# Reading a nanobody interface on uracil phosphoribosyltransferase

A phenylalanine sits on a strand of this eukaryotic uracil phosphoribosyltransferase, next to a valine and a tyrosine, with a short loop nearby. That patch was the target site for a series of nanobody variants. All structures and binding outcomes here were estimated by computation, and none was measured.

Target sequence: MSNVRASSHPLVAHKISILRNKNIKSKQVRELLHEIGQLLAYEATADLPLKSAEPQQSPLASYSCVEVAPRIGLVPILRSGIGFVNALQELLPTARILHLGIFREKISLQPVEYYNKLPSEPNVDQVIVLEPMIATGGTAIAAVSILKDWGIKSKIKFITAVASRQGLSNLHNKHPDVEVFVGVIDEILDDHGYIVPGLGDAGDRLFDTQVQ

Starting nanobody: DVQLVESGGGLVQPGGSLRLSCAASGFTVSDYMMGWFRQAPGKEREFIGAISAGEGILYYAISERGRFTISRDNSKNTLYLQMNSLRPEDTAVYYCAAGRLRVEHIVTPGHWDYWGQGTLVTVSS

Modelled complex:
Amino acid sequence: MSNVRASSHPLVAHKISILRNKNIKSKQVRELLHEIGQLLAYEATADLPLKSAEPQQSPLASYSCVEVAPRIGLVPILRSGIGFVNALQELLPTARILHLGIFREKISLQPVEYYNKLPSEPNVDQVIVLEPMIATGGTAIAAVSILKDWGIKSKIKFITAVASRQGLSNLHNKHPDVEVFVGVIDEILDDHGYIVPGLGDAGDRLFDTQVQ
Amino acid sequence: DVQLVESGGGLVQPGGSLRLSCAASGFTVSDYMMGWFRQAPGKEREFIGAISAGEGILYYAISERGRFTISRDNSKNTLYLQMNSLRPEDTAVYYCAAGRLRVEHIVTPGHWDYWGQGTLVTVSS
């Protein structure tokens, strides 16, 4: 798939190996996803265009300035996508945060939208969708469709820590123009649509809401 | 004692709009999860969207998002479905449903407690 970039960074592999462990606590899960998010964001932002900005003064001289040209929107898919927001904001402090609420119905695995406060017209030029896991791809496909219907014309970028090969294929088949930056690709989905070995439920692990 | 009665169906041209109503009796609509489904000939009953009890959180199937809007009028004990930009593939019998069910089951018809008889919407080609 030409638009899927699996990270080859050894720190991404190392941190995901720790993240998979069922015994780490929610604070460490949040810290690891933050760190992974920054490493993947470095790769995802490598092609951002620049524009000239007003000259500034260093301690020694006036110098020519540049700034990131496009207005960037970060689109966390609630609630697990929140785990990447701070990592991206540290790199892109003026980015708008455009939450989407989508869940996967447990039996049918159908995506259902429950939160959308996007303004009537896009107030950003590019979007980066944030979701720690792409399992079946249904939620990812739905999020991209919402953003395209909203009016985003530029290439949409997607950051994910762990994705299934099938989920990436499904996303590519529906939205072949989406560029995906993925930490690791797992080969197996189970009968309930979870990635194996995966991470478990990313939202529950981030926020300590696992059902007892 | 519980009854749901859909109305507002009919023939409409492609690109047109319709508003469906679901009058409820025997219970208060704000006490239940209320939903809309449709069934085209030869197909399974398909979830369109729902509104939760109480504060009225809205849930929509992604495939129909943006064209269809669910609302509830508690003073009239009535659920509505506003359908815009209709297409021939929207031709179906439209059903109102009510239930006390978990959100994770709302797409599945078998988890809903009460159903109306349906109203036919035909979008002519």
């Amino acid at each position: 798939m030409s638009n899927v970039r699996a990270s080859s960074h050894p720190l991404v592999a190392h941190k995901i190996s720790i993240l998979r462990n069922k015994n780490i606590k929610s604070k460490q899960v949040r810290e690891l996803l933050h760190e992974i998010g920054q490493l993947l964001a470095y790769e995802a932002t490598a092609d951002l265009p620049l524009k000239s900005a007003e000259p500034q003064q260093s301690p020694l001289a006036s110098y020519s300035c540049v700034e990131v040209a496009p207005r960037i929107g970060l689109v966390p898919i609630l609630r697990s996508g929140i785990g990447f927001v701070n990592a991206l904001q540290e790199l892109l402090p003026t980015a708008r945060i455009l939450h989407l609420g989508i869940f996967r119905e447990k039996i049918s695995l159908q995506p259902v939208e429950y939160y959308n406060k996007l303004p009537s017209e896009p107030n950003v030029d590019q979007v980066i969708v944030l979701e720690p896991m792409i399992a079946t791809g249904g939620t990812a496909i739905a999020a991209v469709s919402i953003l395209k219907d909203w009016g985003i014309k530029s290439k949409i970028k997607f950051i994910t820590a762990v994705a299934s090969r099938q989920g990436l294929s499904n996303l590519h088949n529906k939205h072949p123009d989406v560029e995906v930056f993925v930490g690791v690709i797992d080969e197996i989905l189970d009968d309930h649509g979870y990635i194996v070995p995966g991470l478990g439920d990313a939202g529950d692990r981030l926020f300590d809401t696992q059902v007892q | 004692d519980v009854q749901l009665v859909e109305s507002g169906g009919g023939l409409v041209q492609p690109g047109g709009s319709l508003r469906l109503s679901c009058a409820a009796s025997g219970f208060t609509v704000s006490d239940y999860m209320m939903g809309w489904f449709r069934q085209a000939p030869g197909k399974e009953r398909e979830f369109i969207g729902a509104i939760s009890a109480g504060e009225g959180i809205l849930y929509y199937a992604i495939s129909e998002r943006g064209r269809f809007t669910i609302s509830r009028d508690n003073s009239k004990n009535t659920l509505y479905l506003q359908m815009n930009s209709l297409r021939p593939e929207d031709t179906a019998v439209y059903y109102c449903a009510a239930g006390r069910l978990r959100v994770e089951h709302i797409v599945t018809p078998g988890h809903w407690d009460y159903w109306g008889q349906g109203t036919l919407v035909t979008v002519s080609s």

Numbering runs sequentially along each chain, with no antibody scheme. Each step was made on the best design so far, called the reference, and compared with it. Only improvements were carried forward.

## CDR2 and the target's strands

The first step, Y59F, removed the hydroxyl from a CDR2 tyrosine that rested against target F103, V112 and Y114. With it present, the binder's hold was predicted to loosen. The variant could not be placed reliably. The hydroxyl may matter, though the contacts showed no hydrogen bond to explain why.

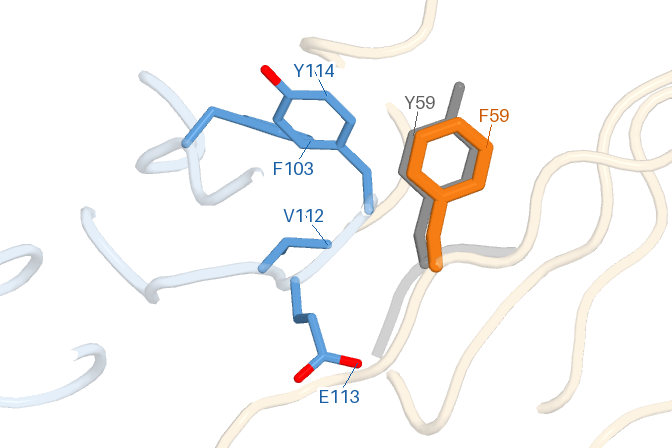
Y59F beside target F103, V112, E113 and Y114, with the old side chain gray, the new one orange and target residues blue. Dashes in these pictures mark polar contacts in a single prediction; a bond that most other predictions lack is treated as absent in the text.

Y59H put a smaller, more polar ring in place of the tyrosine covering those three residues. The predicted outcome was a loss. No dependable binding geometry emerged, perhaps because histidine covers a hydrophobic patch less well.

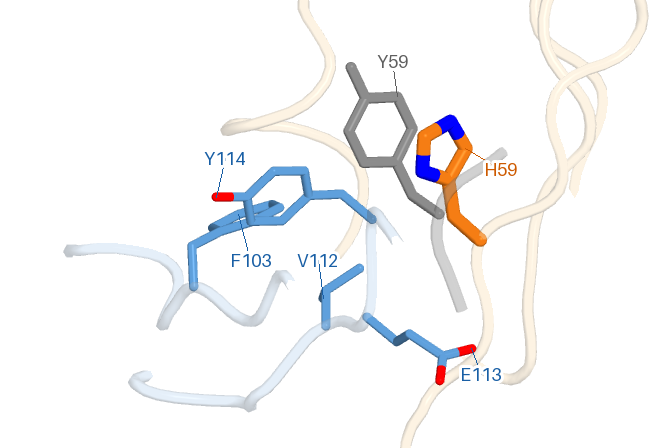
Y59H with target F103, V112, E113 and Y114.

## CDR3, CDR2 and the edge of the loop

V107H replaced a CDR3 valine lying against target E105 and Q110. In a word, the prediction was worse. The binder's position became uncertain, and a bulkier polar ring may fit poorly where the compact valine sat.

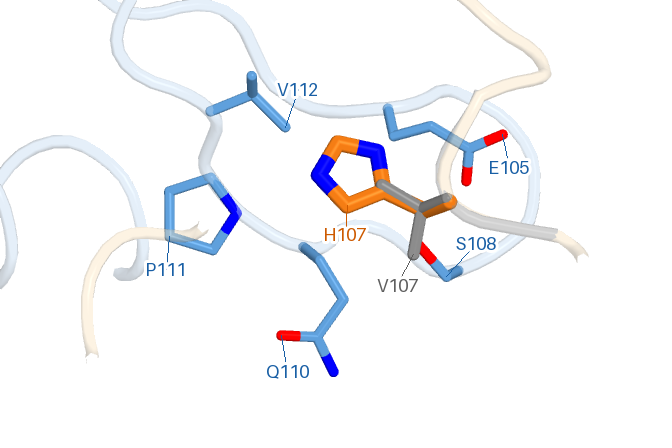
V107H, laid onto the earlier design's pose, with target E105, S108, Q110, P111 and V112.

Y59P and H105N came together, changing the tyrosine on the strand patch and a CDR3 histidine touching target I107. Introducing them decreased predicted affinity and left no trustworthy pose. Proline removes the aromatic ring and constrains the backbone, but the two effects could not be separated.

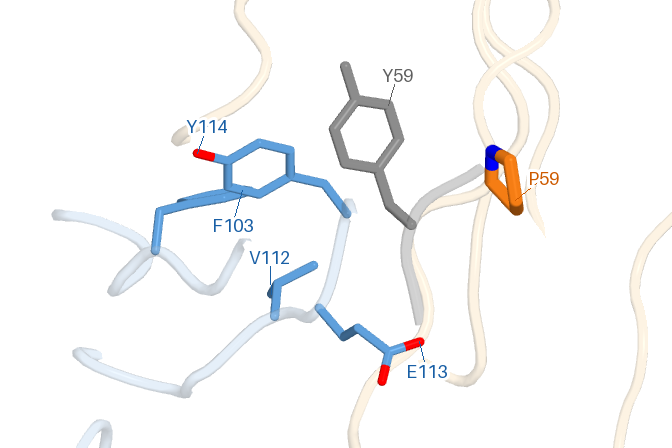
Y59P, laid onto the earlier design's pose, with target F103, V112, E113 and Y114.

E104D shortened a binder glutamate that leaned on target K106 and shared a backbone hydrogen bond with it. The modelled hold stayed about the same, so the reference kept E104. Both contacts survived, plausibly because aspartate preserves the charge and the main-chain bond needs no long side chain.

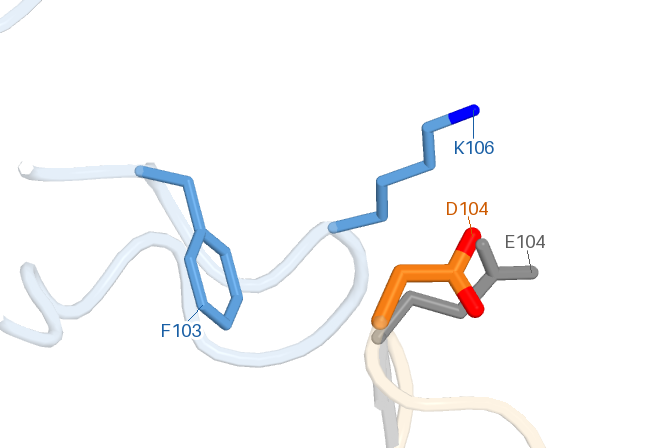
E104D with target F103 and K106.

E104K reversed the charge of that same partner of target K106. The computed result was a loss of engagement, with no clear placement for the binder. Repulsion between the two lysines is a likely reason.

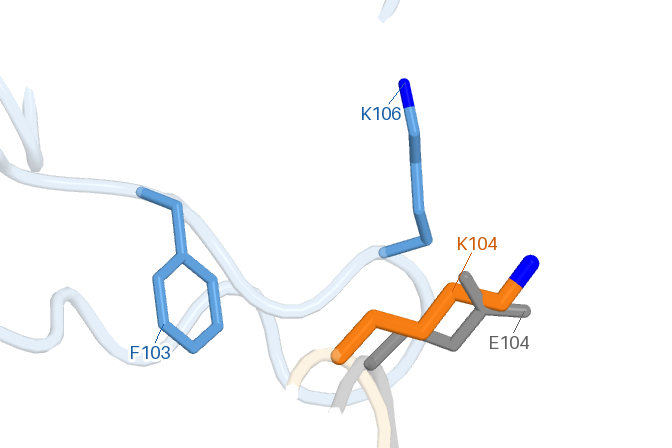
E104K with target F103 and K106.

H105Y and T108H altered the histidine against target I107 and a threonine that only grazed target E105 and I107. The predicted verdict was worse. The complex was too uncertain to show which of the larger side chains was responsible.

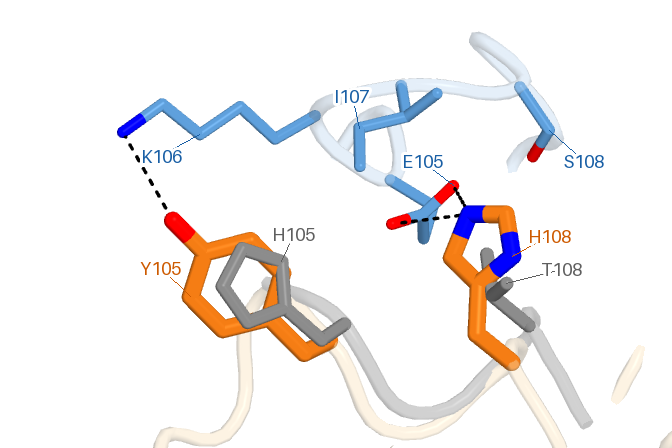
H105Y and T108H with target E105, K106, I107 and S108.

## Hydrophobic contacts around target F103 and I107

The reference was still the starting design when L58N and V103F were tried together. Binder L58 had only brushed target E113 and Y114, while binder V103 sat against target F103. The pair increased predicted affinity and became the reference.

N58 remained peripheral, and the binder's new F103 met the target's F103. Binder E104 and H105 lost their packing against target K106 and I107, respectively. Either ring-to-ring contact or a more polar residue at the rim could have helped, but this step isolated neither.

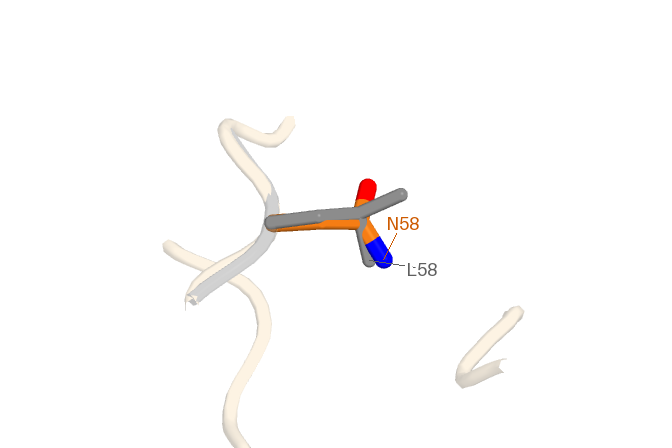
L58N, with no target residue close enough to be drawn.

H111F changed a CDR3 histidine that scarcely reached target I107. With it in place, the modelled hold tightened, and the substitution was kept. F111 settled against I107, probably a better match for that hydrophobic side chain. Binder E104 regained its packing with target K106, and H105 now met both K106 and I107, although binder F47 lost contact with target V112.

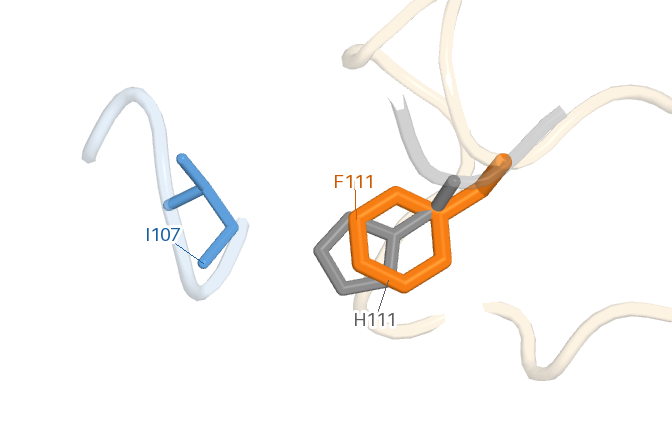
H111F with target I107.

I106F enlarged a binder residue in only glancing contact with target F103, E105 and V112. The predicted outcome was a large loss, and no credible pose remained. Light contact need not mean spare room: the ring may have crowded the interface or disturbed the shape of CDR3.

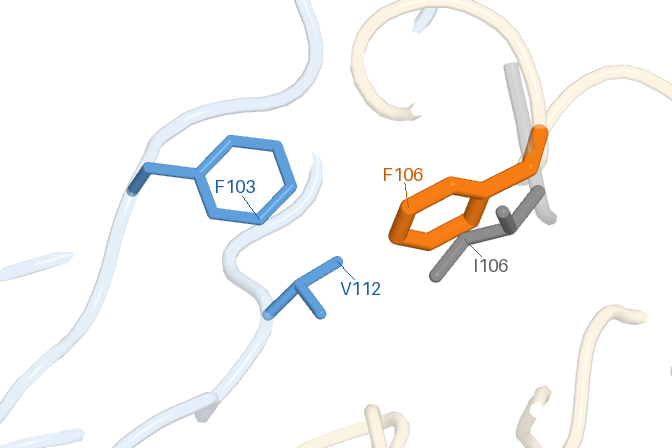
I106F with target F103 and V112.

Y59V swapped the tyrosine spanning target F103, V112 and Y114 for a short, branched residue. The prediction was far worse. The binder could not be positioned with confidence, and valine is presumably too small to cover the patch.

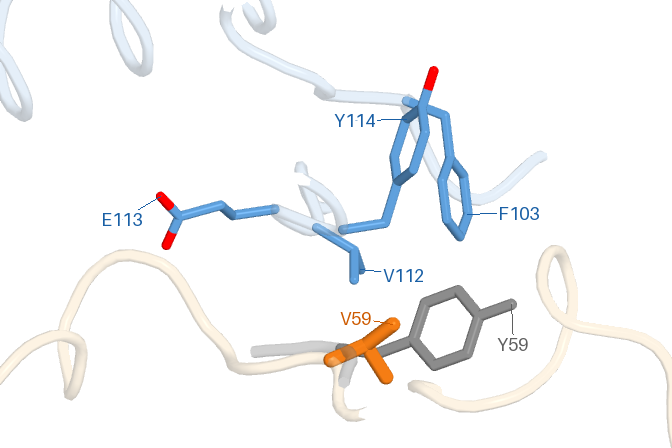
Y59V with target F103, V112, E113 and Y114.

## The loop at target K106 and I107

H105N, now on its own, replaced the histidine lying against target K106 and I107. It decreased predicted affinity. N105 merely skimmed target E105, and binder E104 lost both its packing and its backbone bond with K106. Binder V107 gained contacts with target S108 and Q110, apparently too little to make up for the missing ring.

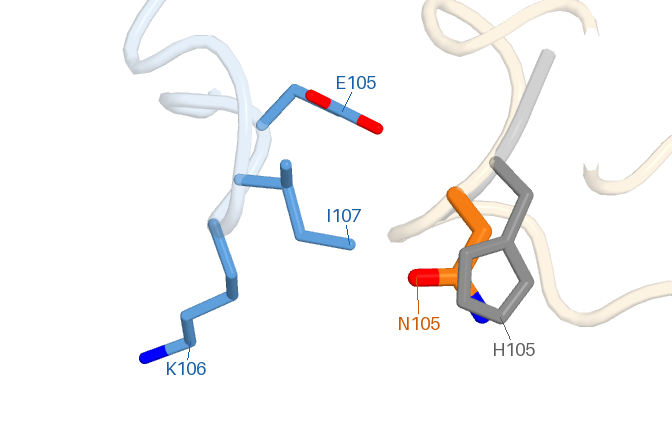
H105N with target E105, K106 and I107.

H105Y gave the same neighbor of target K106 and I107 a larger ring. The hold was predicted to tighten, and this became the reference. Y105 kept both contacts, while binder F47 returned to target V112. A broader aromatic face probably covers the loop better. That casts suspicion on T108H in the earlier pair, though the reference had also changed since then.

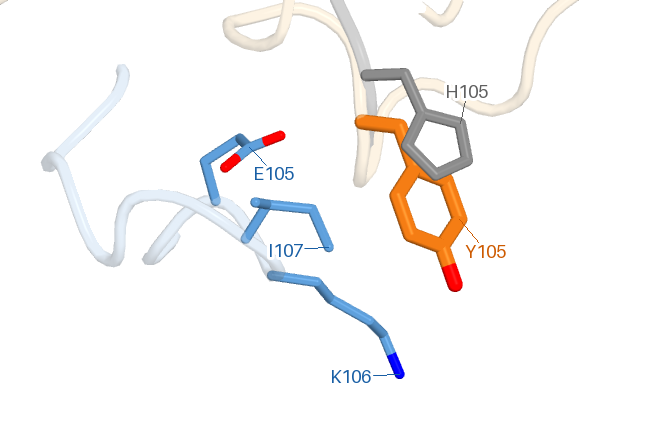
H105Y with target E105, K106 and I107.

Y105S cut that tyrosine on target K106 and I107 down to a serine. The computed outcome was a large loss. S105 reached neither residue and only brushed target E105, suggesting that a hydroxyl is of little use here without the ring.

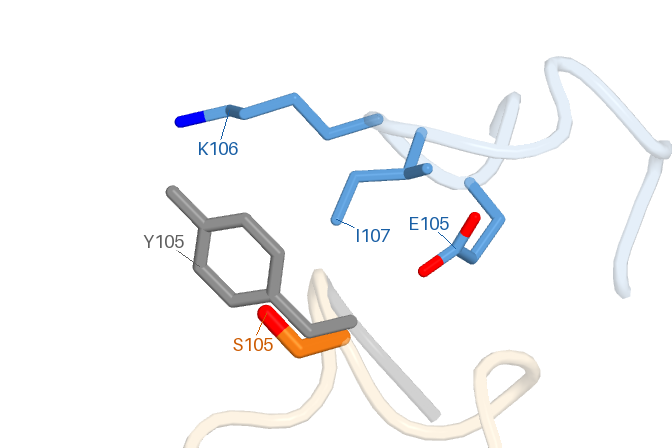
Y105S with target E105, K106 and I107.

Y105R exchanged the same loop-covering ring for a long, positive side chain. In short, the prediction was worse. R105 kept target I107 but lost K106, and binder F47 slipped off target V112. Arginine's length may preserve some packing, while its charge would suit the lysine poorly.

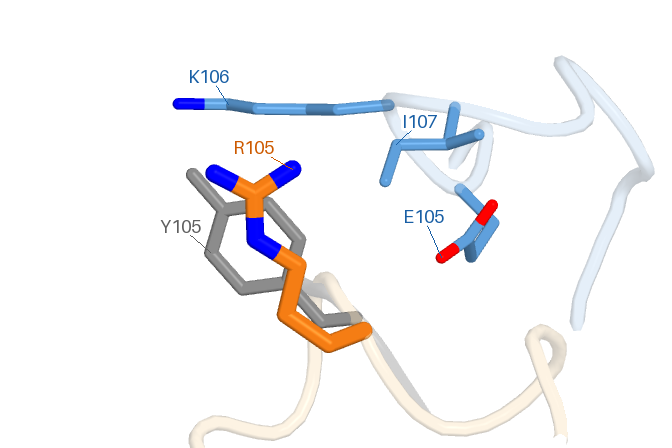
Y105R with target E105, K106 and I107.

## Along the strands and into the loop

F103V restored the starting valine where the binder's phenylalanine touched target F103. It left predicted affinity about unchanged and was not kept. Valine still met target F103, though binder F47 lost target V112. The ring therefore seemed dispensable in this background, a reason not to credit it alone for the earlier gain with L58N.

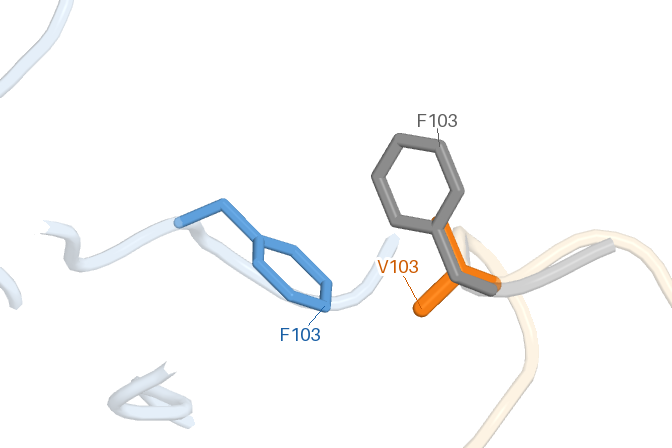
Binder F103V with target F103.

E104D was tried again on the newer reference, where the glutamate still packed against target K106 and bonded to its backbone. The modelled hold was again about the same, and E104 stayed. D104 kept those contacts, added a salt bridge to K106 and touched target F103. The contacts do not explain why these additions brought no gain.

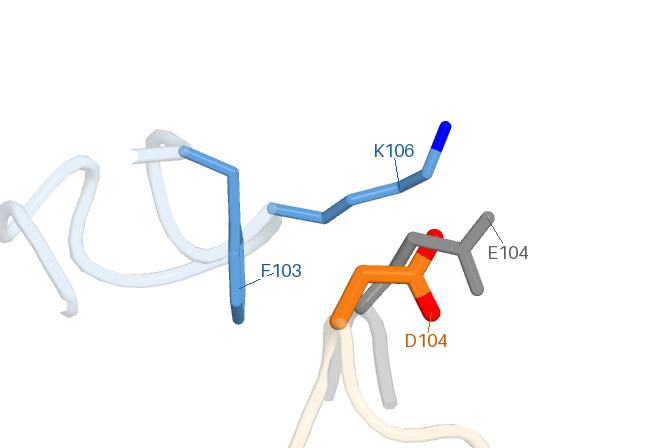
E104D with target F103 and K106.

Y59K and F103I replaced two binder rings, the first on target F103, V112 and Y114 and the second on target F103. The predicted outcome was a large loss. I103 kept its contact, but K59 hardly reached target E113 and Y114.

The neighboring framework contacts also shifted. The backbone bond to target E113 passed from binder Y60 to A61, Y60 moved against target V112 and Y114, and binder F47 and I62 lost target V112 and E113, respectively. Losing Y59 is the likelier cause, given its other variants, though neither substitution was tested alone.

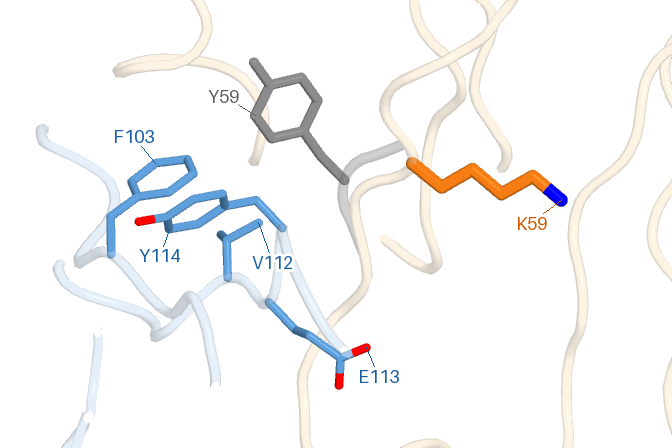
Y59K with target F103, V112, E113 and Y114.

## The whole interface

The best design was the reference established by H105Y, carrying L58N, V103F, H105Y and H111F. It was predicted to bind far better than the start, with moderate confidence in the modelled interface.

Final nanobody: DVQLVESGGGLVQPGGSLRLSCAASGFTVSDYMMGWFRQAPGKEREFIGAISAGEGINYYAISERGRFTISRDNSKNTLYLQMNSLRPEDTAVYYCAAGRLRFEYIVTPGFWDYWGQGTLVTVSS

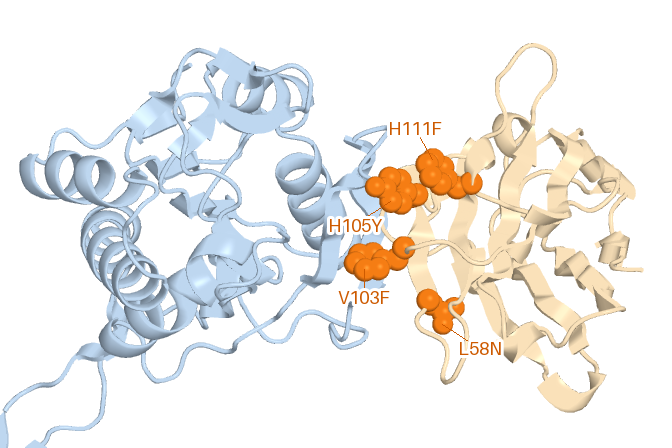
The whole final complex, with the target pale blue, the binder pale orange and side chains that differ from the start as orange spheres.

## What this target wants from a binder

On the strands, the predictions favor a tyrosine at binder position 59, covering target F103, V112 and Y114. Every variant that replaced it fared worse, even with phenylalanine. Framework residues, never varied, supported it in the final model: F47 met target V112, Y60 bonded to the backbone of target E113, I62 touched target P111, E113 and A142, and R65 formed salt bridges with target E113 and D149.

At the loop, they favor aromatic side chains, with binder Y105 against target K106 and I107, and binder F111 against I107. Binder position 104 suited either acidic residue, each keeping the backbone bond to target K106. Binder position 103 accepted phenylalanine or valine, and T108 hydrogen-bonded to target E105 in the final model.

The predictions argue against positive charge at binder 104 or 105, small polar residues at 105, phenylalanine at 106 and histidine at 107.